Minibinder design against an HPt domain-containing protein

The target was an HPt domain-containing protein from Mongoliitalea.

Target sequence: MPINLNIIDVLAEGDIEFKNELVTALYNSLNEFKERYILGAREHDMAAIQEIRHKVKPSLSLFEMHELTRIVYEGKAILEENGFSPEFRDHLILFRQQVDQAIAYIKPLVEA

Starting binder sequence: VSVEKIYELALFLINFGNGPNTEKYFEFLYRLAEEEVEESGDEEDEEILRSFARLFRDYIAAA

Modelled complex:
């Protein structure tokens, strides 16, 4: 399970509008994460990648996105040690796969 | 739910929320955090609440 939504159910307490806003915000956060992370990588912009990583950190933690979190922090280490290297390119493949899985999981909940 | 998670949800909401009730829910989370800190008295939770108070002030000022 790439996303655990339990905190939404606990805090929204049946407020469907609150739940819908939170689910939509998560979808937005994952799309922004993918877009800015990949753009930063293409432009070799370490600051842009650092900024989006910091911005989405609550999303990763709150919704217990453990595999994406692991991959993101592995990429941080690769980037800090080796820069925009073949290893970082390999990381980007894994990142894209995992962020796309998360987006696909949440998208039907937004449309429902 | 811990004060830390309430704060993280508020950050998440302000960063990525664009619904009609975002301000209402942000304020709700802030008040909930206040209550949890008052009950616990935990020093770490008080530090989190101070960060949350700054975020709340900045959000309202940005209107």
């Amino acid at each position: 399970m790439p996303i655990n939504l339990n905190i939404i159910d606990v805090l929204a307490e049946g407020d469907i509008e609150f739940k819908n806003e939170l689910v939509t915000a998560l979808y937005n956060s994952l799309n922004e994460f993918k877009e800015r992370y990949i753009l930063g990588a293409r432009e070799h912009d370490m600051a842009a990648i650092q900024e989006i990583r910091h911005k989405v950190k609550p999303s990763l933690s709150l919704f217990e996105m453990h595999e994406l979190t692991r991959i993101v922090y592995e990429g941080k280490a690769i980037l800090e040690e080796n820069g925009f290297s073949p290893e970082f390119r390999d990381h980007l493949i894994l990142f894209r796969q995992q962020v796309d899985q998360a987006i696909a999981y949440i998208k039907p909940l937004v449309e429902a | 739910v811990s004060v830390e998670k309430i704060y993280e949800l508020a950050l998440f909401l302000i960063n990525f929320g664009n619904g009609p009730n975002t301000e209402k829910y942000f304020e709700f989370l802030y008040r909930l955090a206040e209550e949890e800190v008052e009950e616990s008295g935990d020093e770490e939770d008080e530090e989190i609440l101070r960060s949350f108070a700054r975020l709340f002030r900045d959000y309202i000022a940005a209107a």

Nothing was measured in the lab; the structures and the effects described here were all predicted by computer.

The first candidate made the replacement F28K in the binder's second helix, and its predicted effect was neutral. F28 had rested against target F18. The lysine kept that contact, probably through its hydrocarbon stem, and added a salt bridge to target D15, while binder N21 lost a backbone hydrogen bond to target E21. The starting design remained the template, meaning the best design so far, from which each candidate was made and against which it was judged.

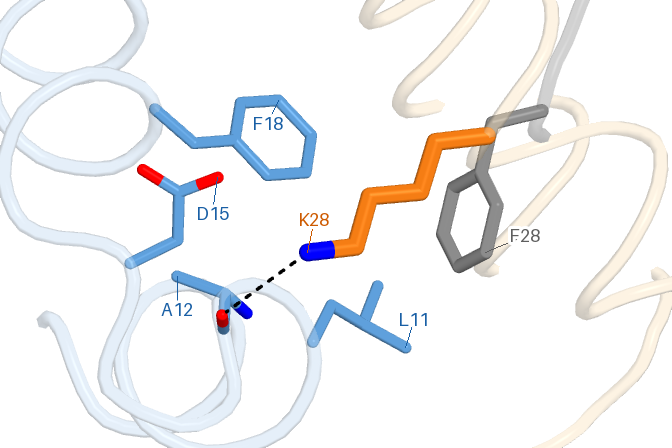
F28K beside target L11, A12, D15 and F18, with the old side chain in gray, the new one in orange and target residues in blue. In every panel, a dashed line is a polar contact in that particular model; the text goes by what most predictions agree on, which may be fewer bonds.

F16Q+L32V also had a neutral predicted effect. In the first helix, binder F16 had touched target A25, S29, K55 and V56 and made a backbone hydrogen bond to target N28; glutamine kept only the S29 contact. Binder position 32 grazed target L11 with either side chain. New contacts elsewhere, including binder L13 with target E21, may have offset the losses.

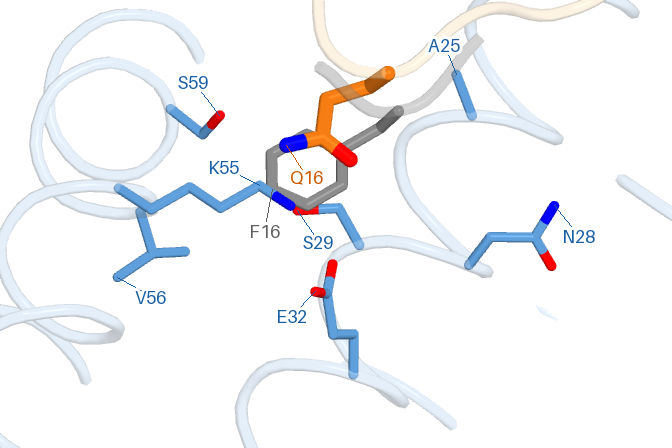
F16Q shown with target A25, N28, S29, K55 and V56.

With F16W+N18T+T22Y, the prediction was essentially unchanged. Tryptophan covered the same target side chains as F16 and extended to target E32, though without the hydrogen bond to target N28. In the binder's loop, T18 gained a backbone hydrogen bond to target E21, while binder Y22 found no lasting partner. There appeared to be room for a larger ring at position 16, but the combination offered no advantage.

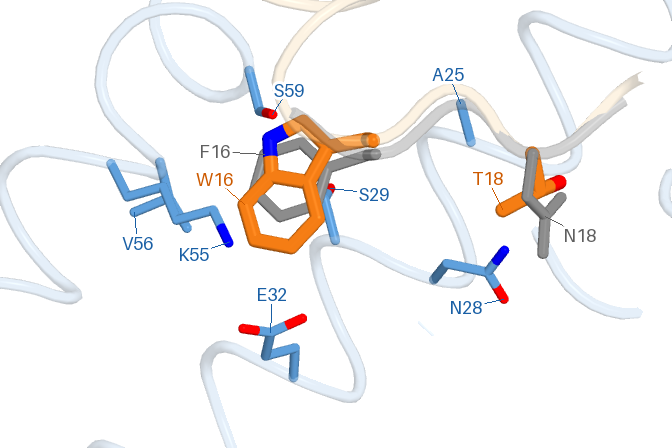
F16W+N18T with target A25, S29, E32, K55 and V56.

The predicted effect of L11G+F16Y was neutral. Binder position 11 had no regular contact with the target before or after. Tyrosine stayed against target A25, S29 and K55 and formed a hydrogen bond to target E32, as its hydroxyl allows, but gave up the contacts with target N28 and V56. The starting design was still the template.

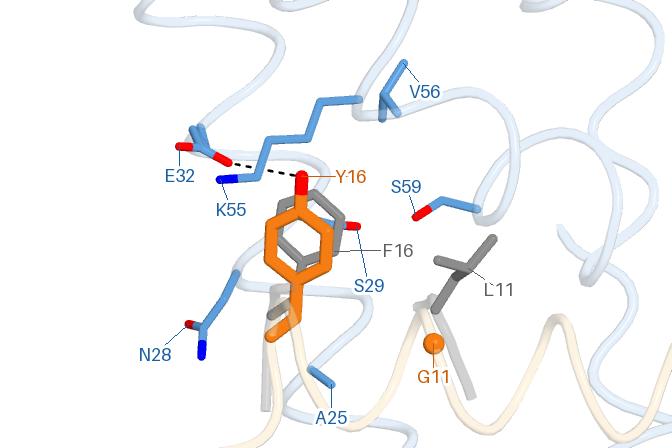
L11G+F16Y with target A25, N28, S29, E32 and K55.

K5Q+G17N+F28K had a positive predicted effect and became the template. Binder Q5 kept the lysine's contact with target I7 and added target L62. Where binder G17 had only brushed target A25, asparagine supplied an amide that hydrogen-bonded to target E21. Binder K28 lay against target A12 and F18 and formed a salt bridge with target E13. Since F28K alone had been neutral, the gain probably needed at least one of the other replacements, but neither was isolated.

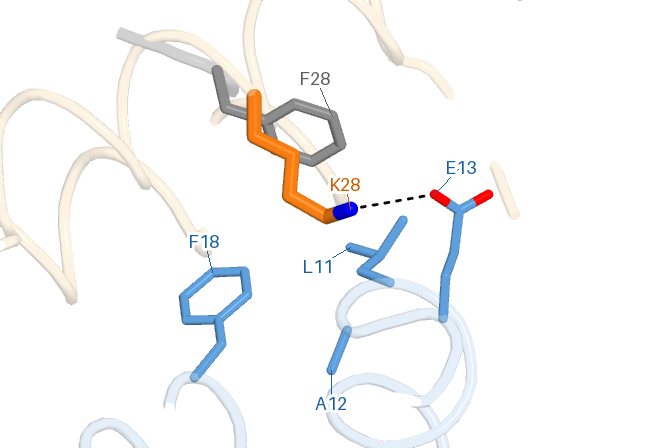
F28K beside target L11, A12, E13 and F18.

For Q5W+F16L, the predicted effect was strongly negative. In the template, Q5 had touched target I7 and L62, and F16 had touched target S29 and K55. The candidate could not be placed reliably on the target, so there were no new contacts to interpret. The added bulk at position 5 and the altered shape at position 16 were both possible causes.

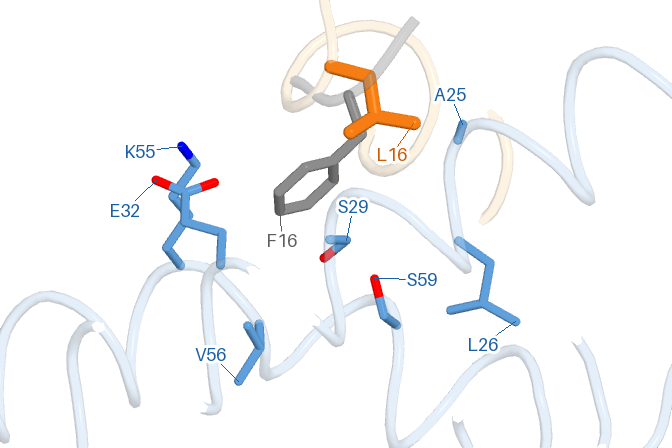
F16L with target A25, L26, S29, K55 and V56.

G19S, in the binder's loop, was neutral in the prediction. The glycine had made no consistent contact, and the serine added a hydrogen bond to target E21. Binder N17 already engaged that glutamate in the template, so another polar partner may have had little to add. The serine was not kept.

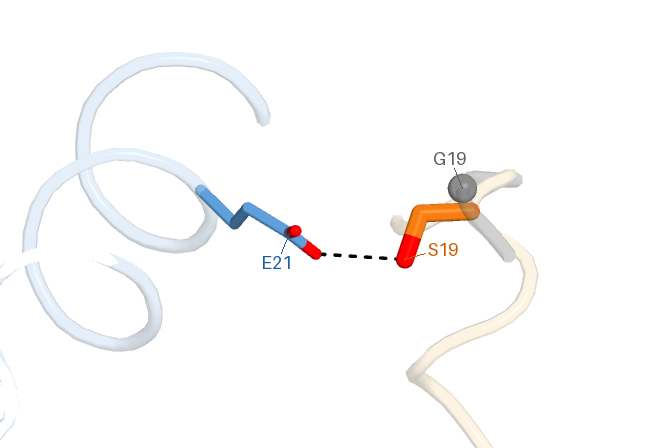
G19S beside target E21.

T22V gave a negative predicted effect. Neither threonine nor valine held a contact with the target at this second-helix position, so direct contacts did not explain the result. Elsewhere, binder V1 left target I7 and binder N21 lost a hydrogen bond to target E21, although binder F16 and K28 gained contacts. An indirect shift in how the binder sat was possible.

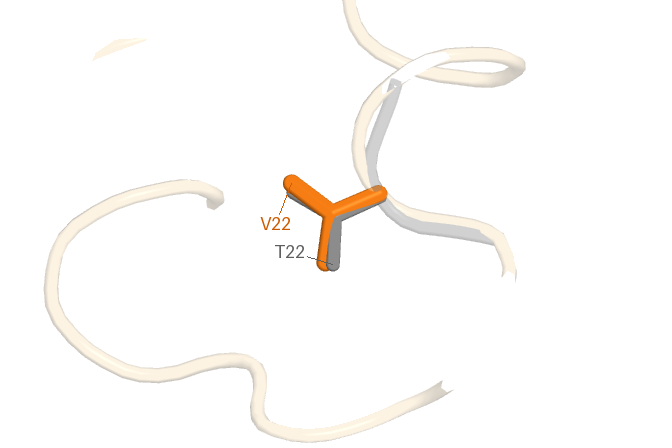
T22V, with no target residue near enough to be drawn.

The next candidate, L9K+F16M, had a strongly negative predicted effect. Binder L9 had sat among target L11, L22 and L62, and binder F16 against target S29 and K55. No dependable arrangement of the complex emerged after the change. Burying a charge among leucines is usually costly, which made L9K a plausible cause, but its effect could not be separated from that of F16M.

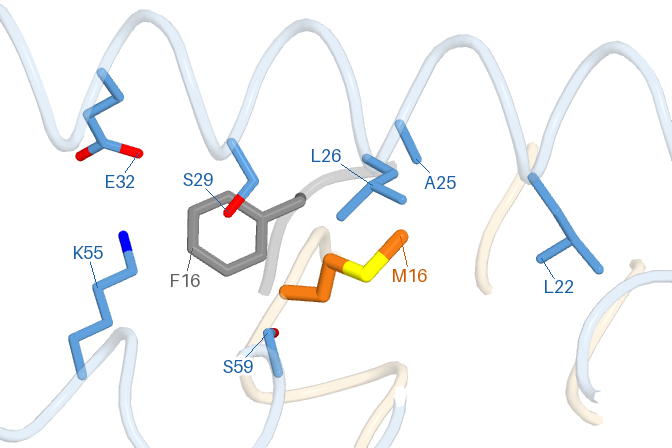
F16M with target L22, A25, L26, S29 and K55.

F12I produced a positive predicted effect and was carried forward. In the first helix, F12 had reached target L22, A25, L26, S59 and F63, whereas the smaller isoleucine touched target A25, P58 and S59. Its neighbors gained contacts: binder L13 met target E21, and binder F16 settled against target N28 with a backbone hydrogen bond. Less bulk may have let the helix seat better, outweighing losses such as the salt bridge between binder K28 and target E13.

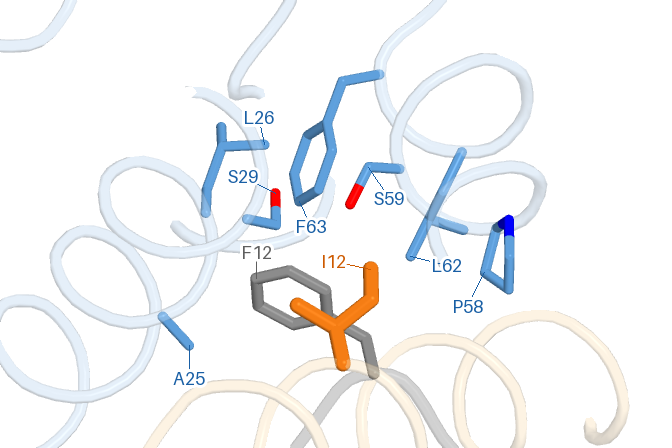
F12I among target A25, L26, P58, S59 and F63.

The predicted effect of L13S was strongly negative. The leucine had leaned on target E21, while serine only skimmed target L22 and A25. Hydrogen bonds from binder N17 to target N28 and from binder T22 to target E21 also disappeared. As the only replacement in this candidate, it suggested that leucine's nonpolar bulk supported the surrounding interface more than its modest direct contact implied.

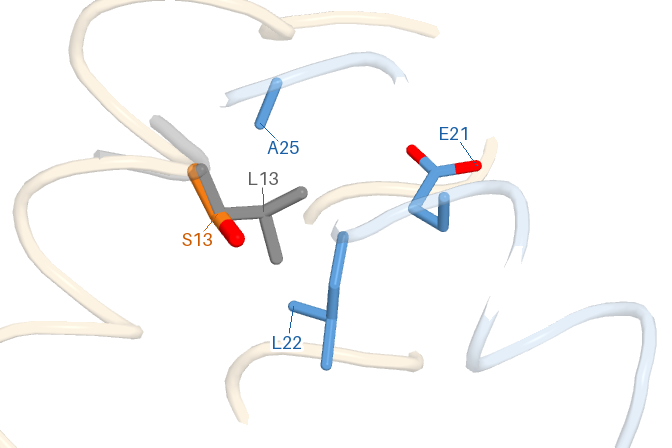
L13S beside target E21, L22 and A25.

L9I+T22W+L32M came out negative in the prediction. Binder position 9 kept target L22 and L62 but exchanged target F63 for target L11. Tryptophan at position 22 lost the threonine's hydrogen bond to target E21, and binder M32 made firmer contact with target L11. Binder I6 and L13 lost their contacts with target L11 and E21, respectively. No single replacement could be blamed, and none was kept.

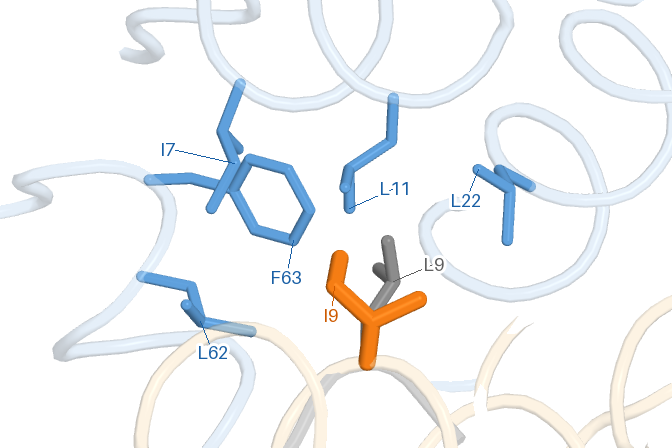
L9I among target I7, L11, L22, L62 and F63.

For T22V+Y25A, the predicted effect was positive, and the pair entered the template. Valine gave up the hydrogen bond from binder T22 to target E21. Alanine lost the tyrosine's contact and hydrogen bond with target E17 but still touched target F18 and E21. Meanwhile, binder E8, L13 and F16 gained contacts with target L62, L22 and A25, respectively. Removing a large ring from the second helix may have let the first settle closer. T22V alone had been negative, which pointed toward Y25A, although that comparison came from an earlier template.

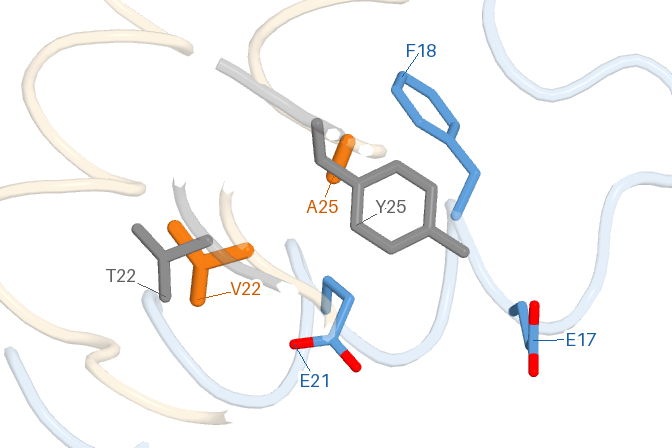
T22V+Y25A with target E17, F18 and E21.

I12V+N21Q had a strongly negative predicted effect. Valine kept the isoleucine's contacts with target P58 and S59 but traded target A25 for F63. Binder N21 had rested on target E21, whereas glutamine only grazed target E17 and E21. Binder L13 also lost both target E21 and L22. As with L13S, disturbed packing around position 13 may have mattered, though either replacement could have caused it.

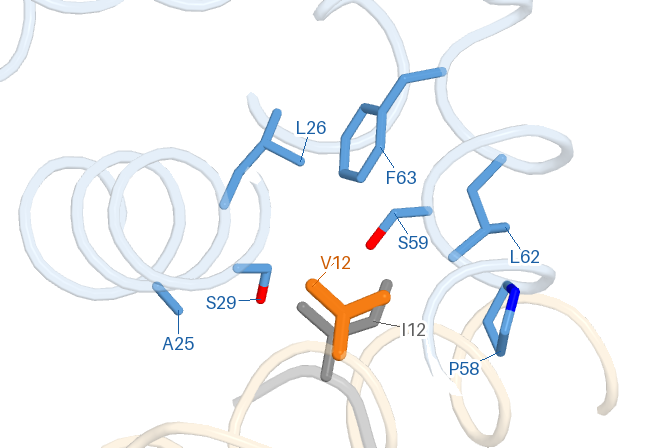
I12V among target A25, P58, S59 and F63.

N21G+A63Q was predicted to have a positive effect and became the template. Glycine reduced position 21's contact with target E21 to a light touch, and position 63, at the binder's C-terminus, had no stable contact in either form. The contacts did not account for the improvement, and neither replacement was tried alone.

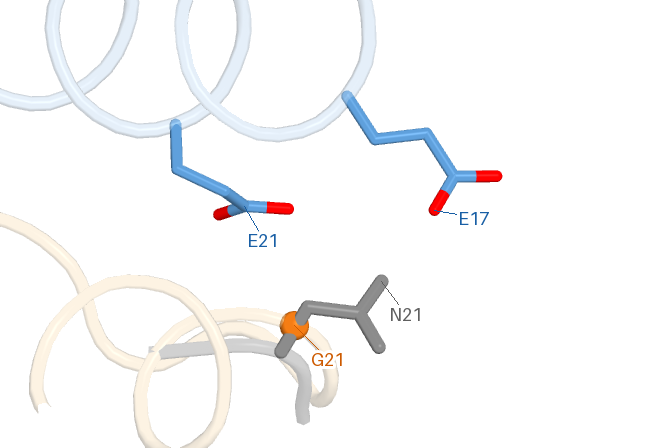
N21G beside target E17 and E21.

Q5K+I12Q left the prediction about where it was, so the template stayed. Lysine at position 5 touched target I7 and L62, just as glutamine had. Binder Q12 kept target A25 but let go of target P58 and S59. At least in this combination, position 12 seemed to need neither a strictly nonpolar side chain nor all of isoleucine's contacts.

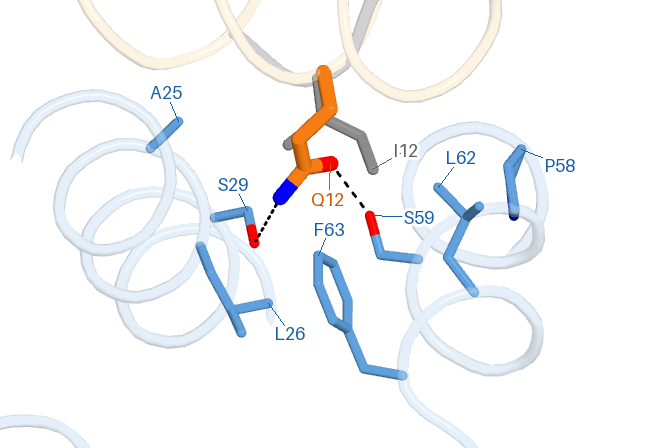
I12Q with target A25, L26, P58 and S59.

With L13K+N15Q, the predicted effect was strongly negative. Binder L13 had touched target E21 and L22; lysine formed a salt bridge with the glutamate but lost the leucine. Binder Q15 lay more firmly against target K55 than the asparagine had. However, binder N17 lost its hydrogen bonds to target E21, and binder F16 left target A25. The lysine may have displaced the loop from the glutamate while weakening nonpolar packing, although a contribution from N15Q could not be excluded.

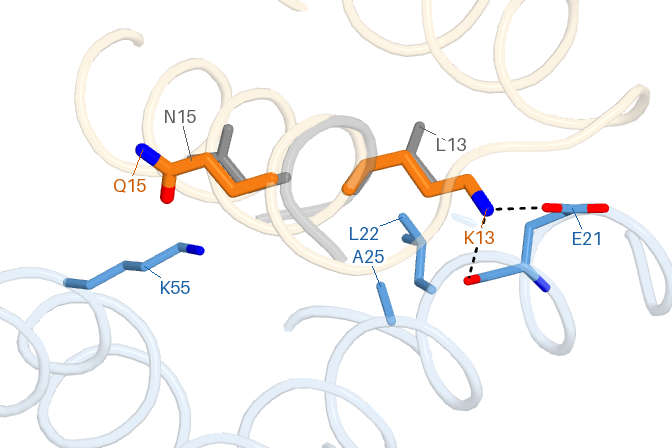
L13K+N15Q with target E21, L22, A25 and K55.

The best design overall was the template established by N21G+A63Q. It carried K5Q+F12I+G17N+N21G+T22V+Y25A+F28K+A63Q, whose combined predicted effect relative to the start was strongly positive, and its interface was modelled with confidence.

Final binder sequence: VSVEQIYELALILINFNNGPGVEKAFEKLYRLAEEEVEESGDEEDEEILRSFARLFRDYIAAQ

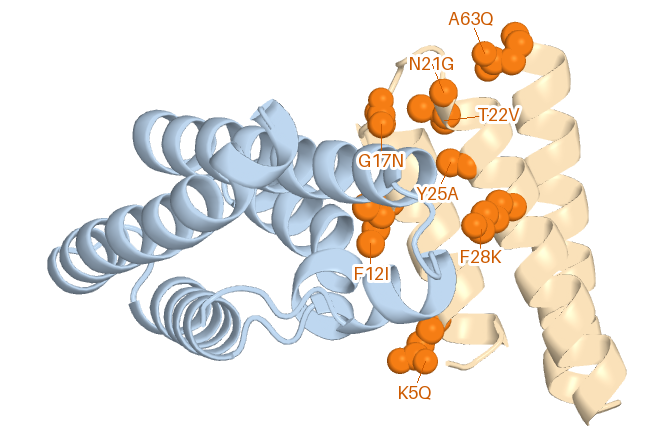
The whole final complex, with the target in pale blue, the binder in pale orange and the side chains that differ from the start as orange spheres.

Overall, the predictions favored a first helix with a largely nonpolar face. Binder V1, I6 and L9 met the patch formed by target I7, L11, L62 and F63, with glutamine or lysine alongside at position 5. Binder L13 lay on target E21 and L22, and both candidates that replaced it fared far worse. At position 12, facing target A25, P58 and S59, isoleucine was preferred to phenylalanine, and glutamine was tolerated in combination. Position 16 kept phenylalanine against target S29 and K55, though candidates with tryptophan, tyrosine or glutamine were neutral on the starting design.

Beyond that helix, the favored design offered polar partners to the target's acidic residues: binder N17 hydrogen-bonded to target E21, and binder K24 and K28 formed salt bridges with target E17 and D15. A small alanine at binder position 25 and leucine at 29 lay against target F18. The predictions argued most directly against serine at binder position 13. They also cautioned against lysine at 9 or 13, tryptophan at 5, valine at 12, glutamine at 21, and leucine or methionine at 16, each seen only in a pair. An added hydrogen bond or salt bridge was not enough by itself; the predictions seemed to favor polar contacts that left the first helix well seated.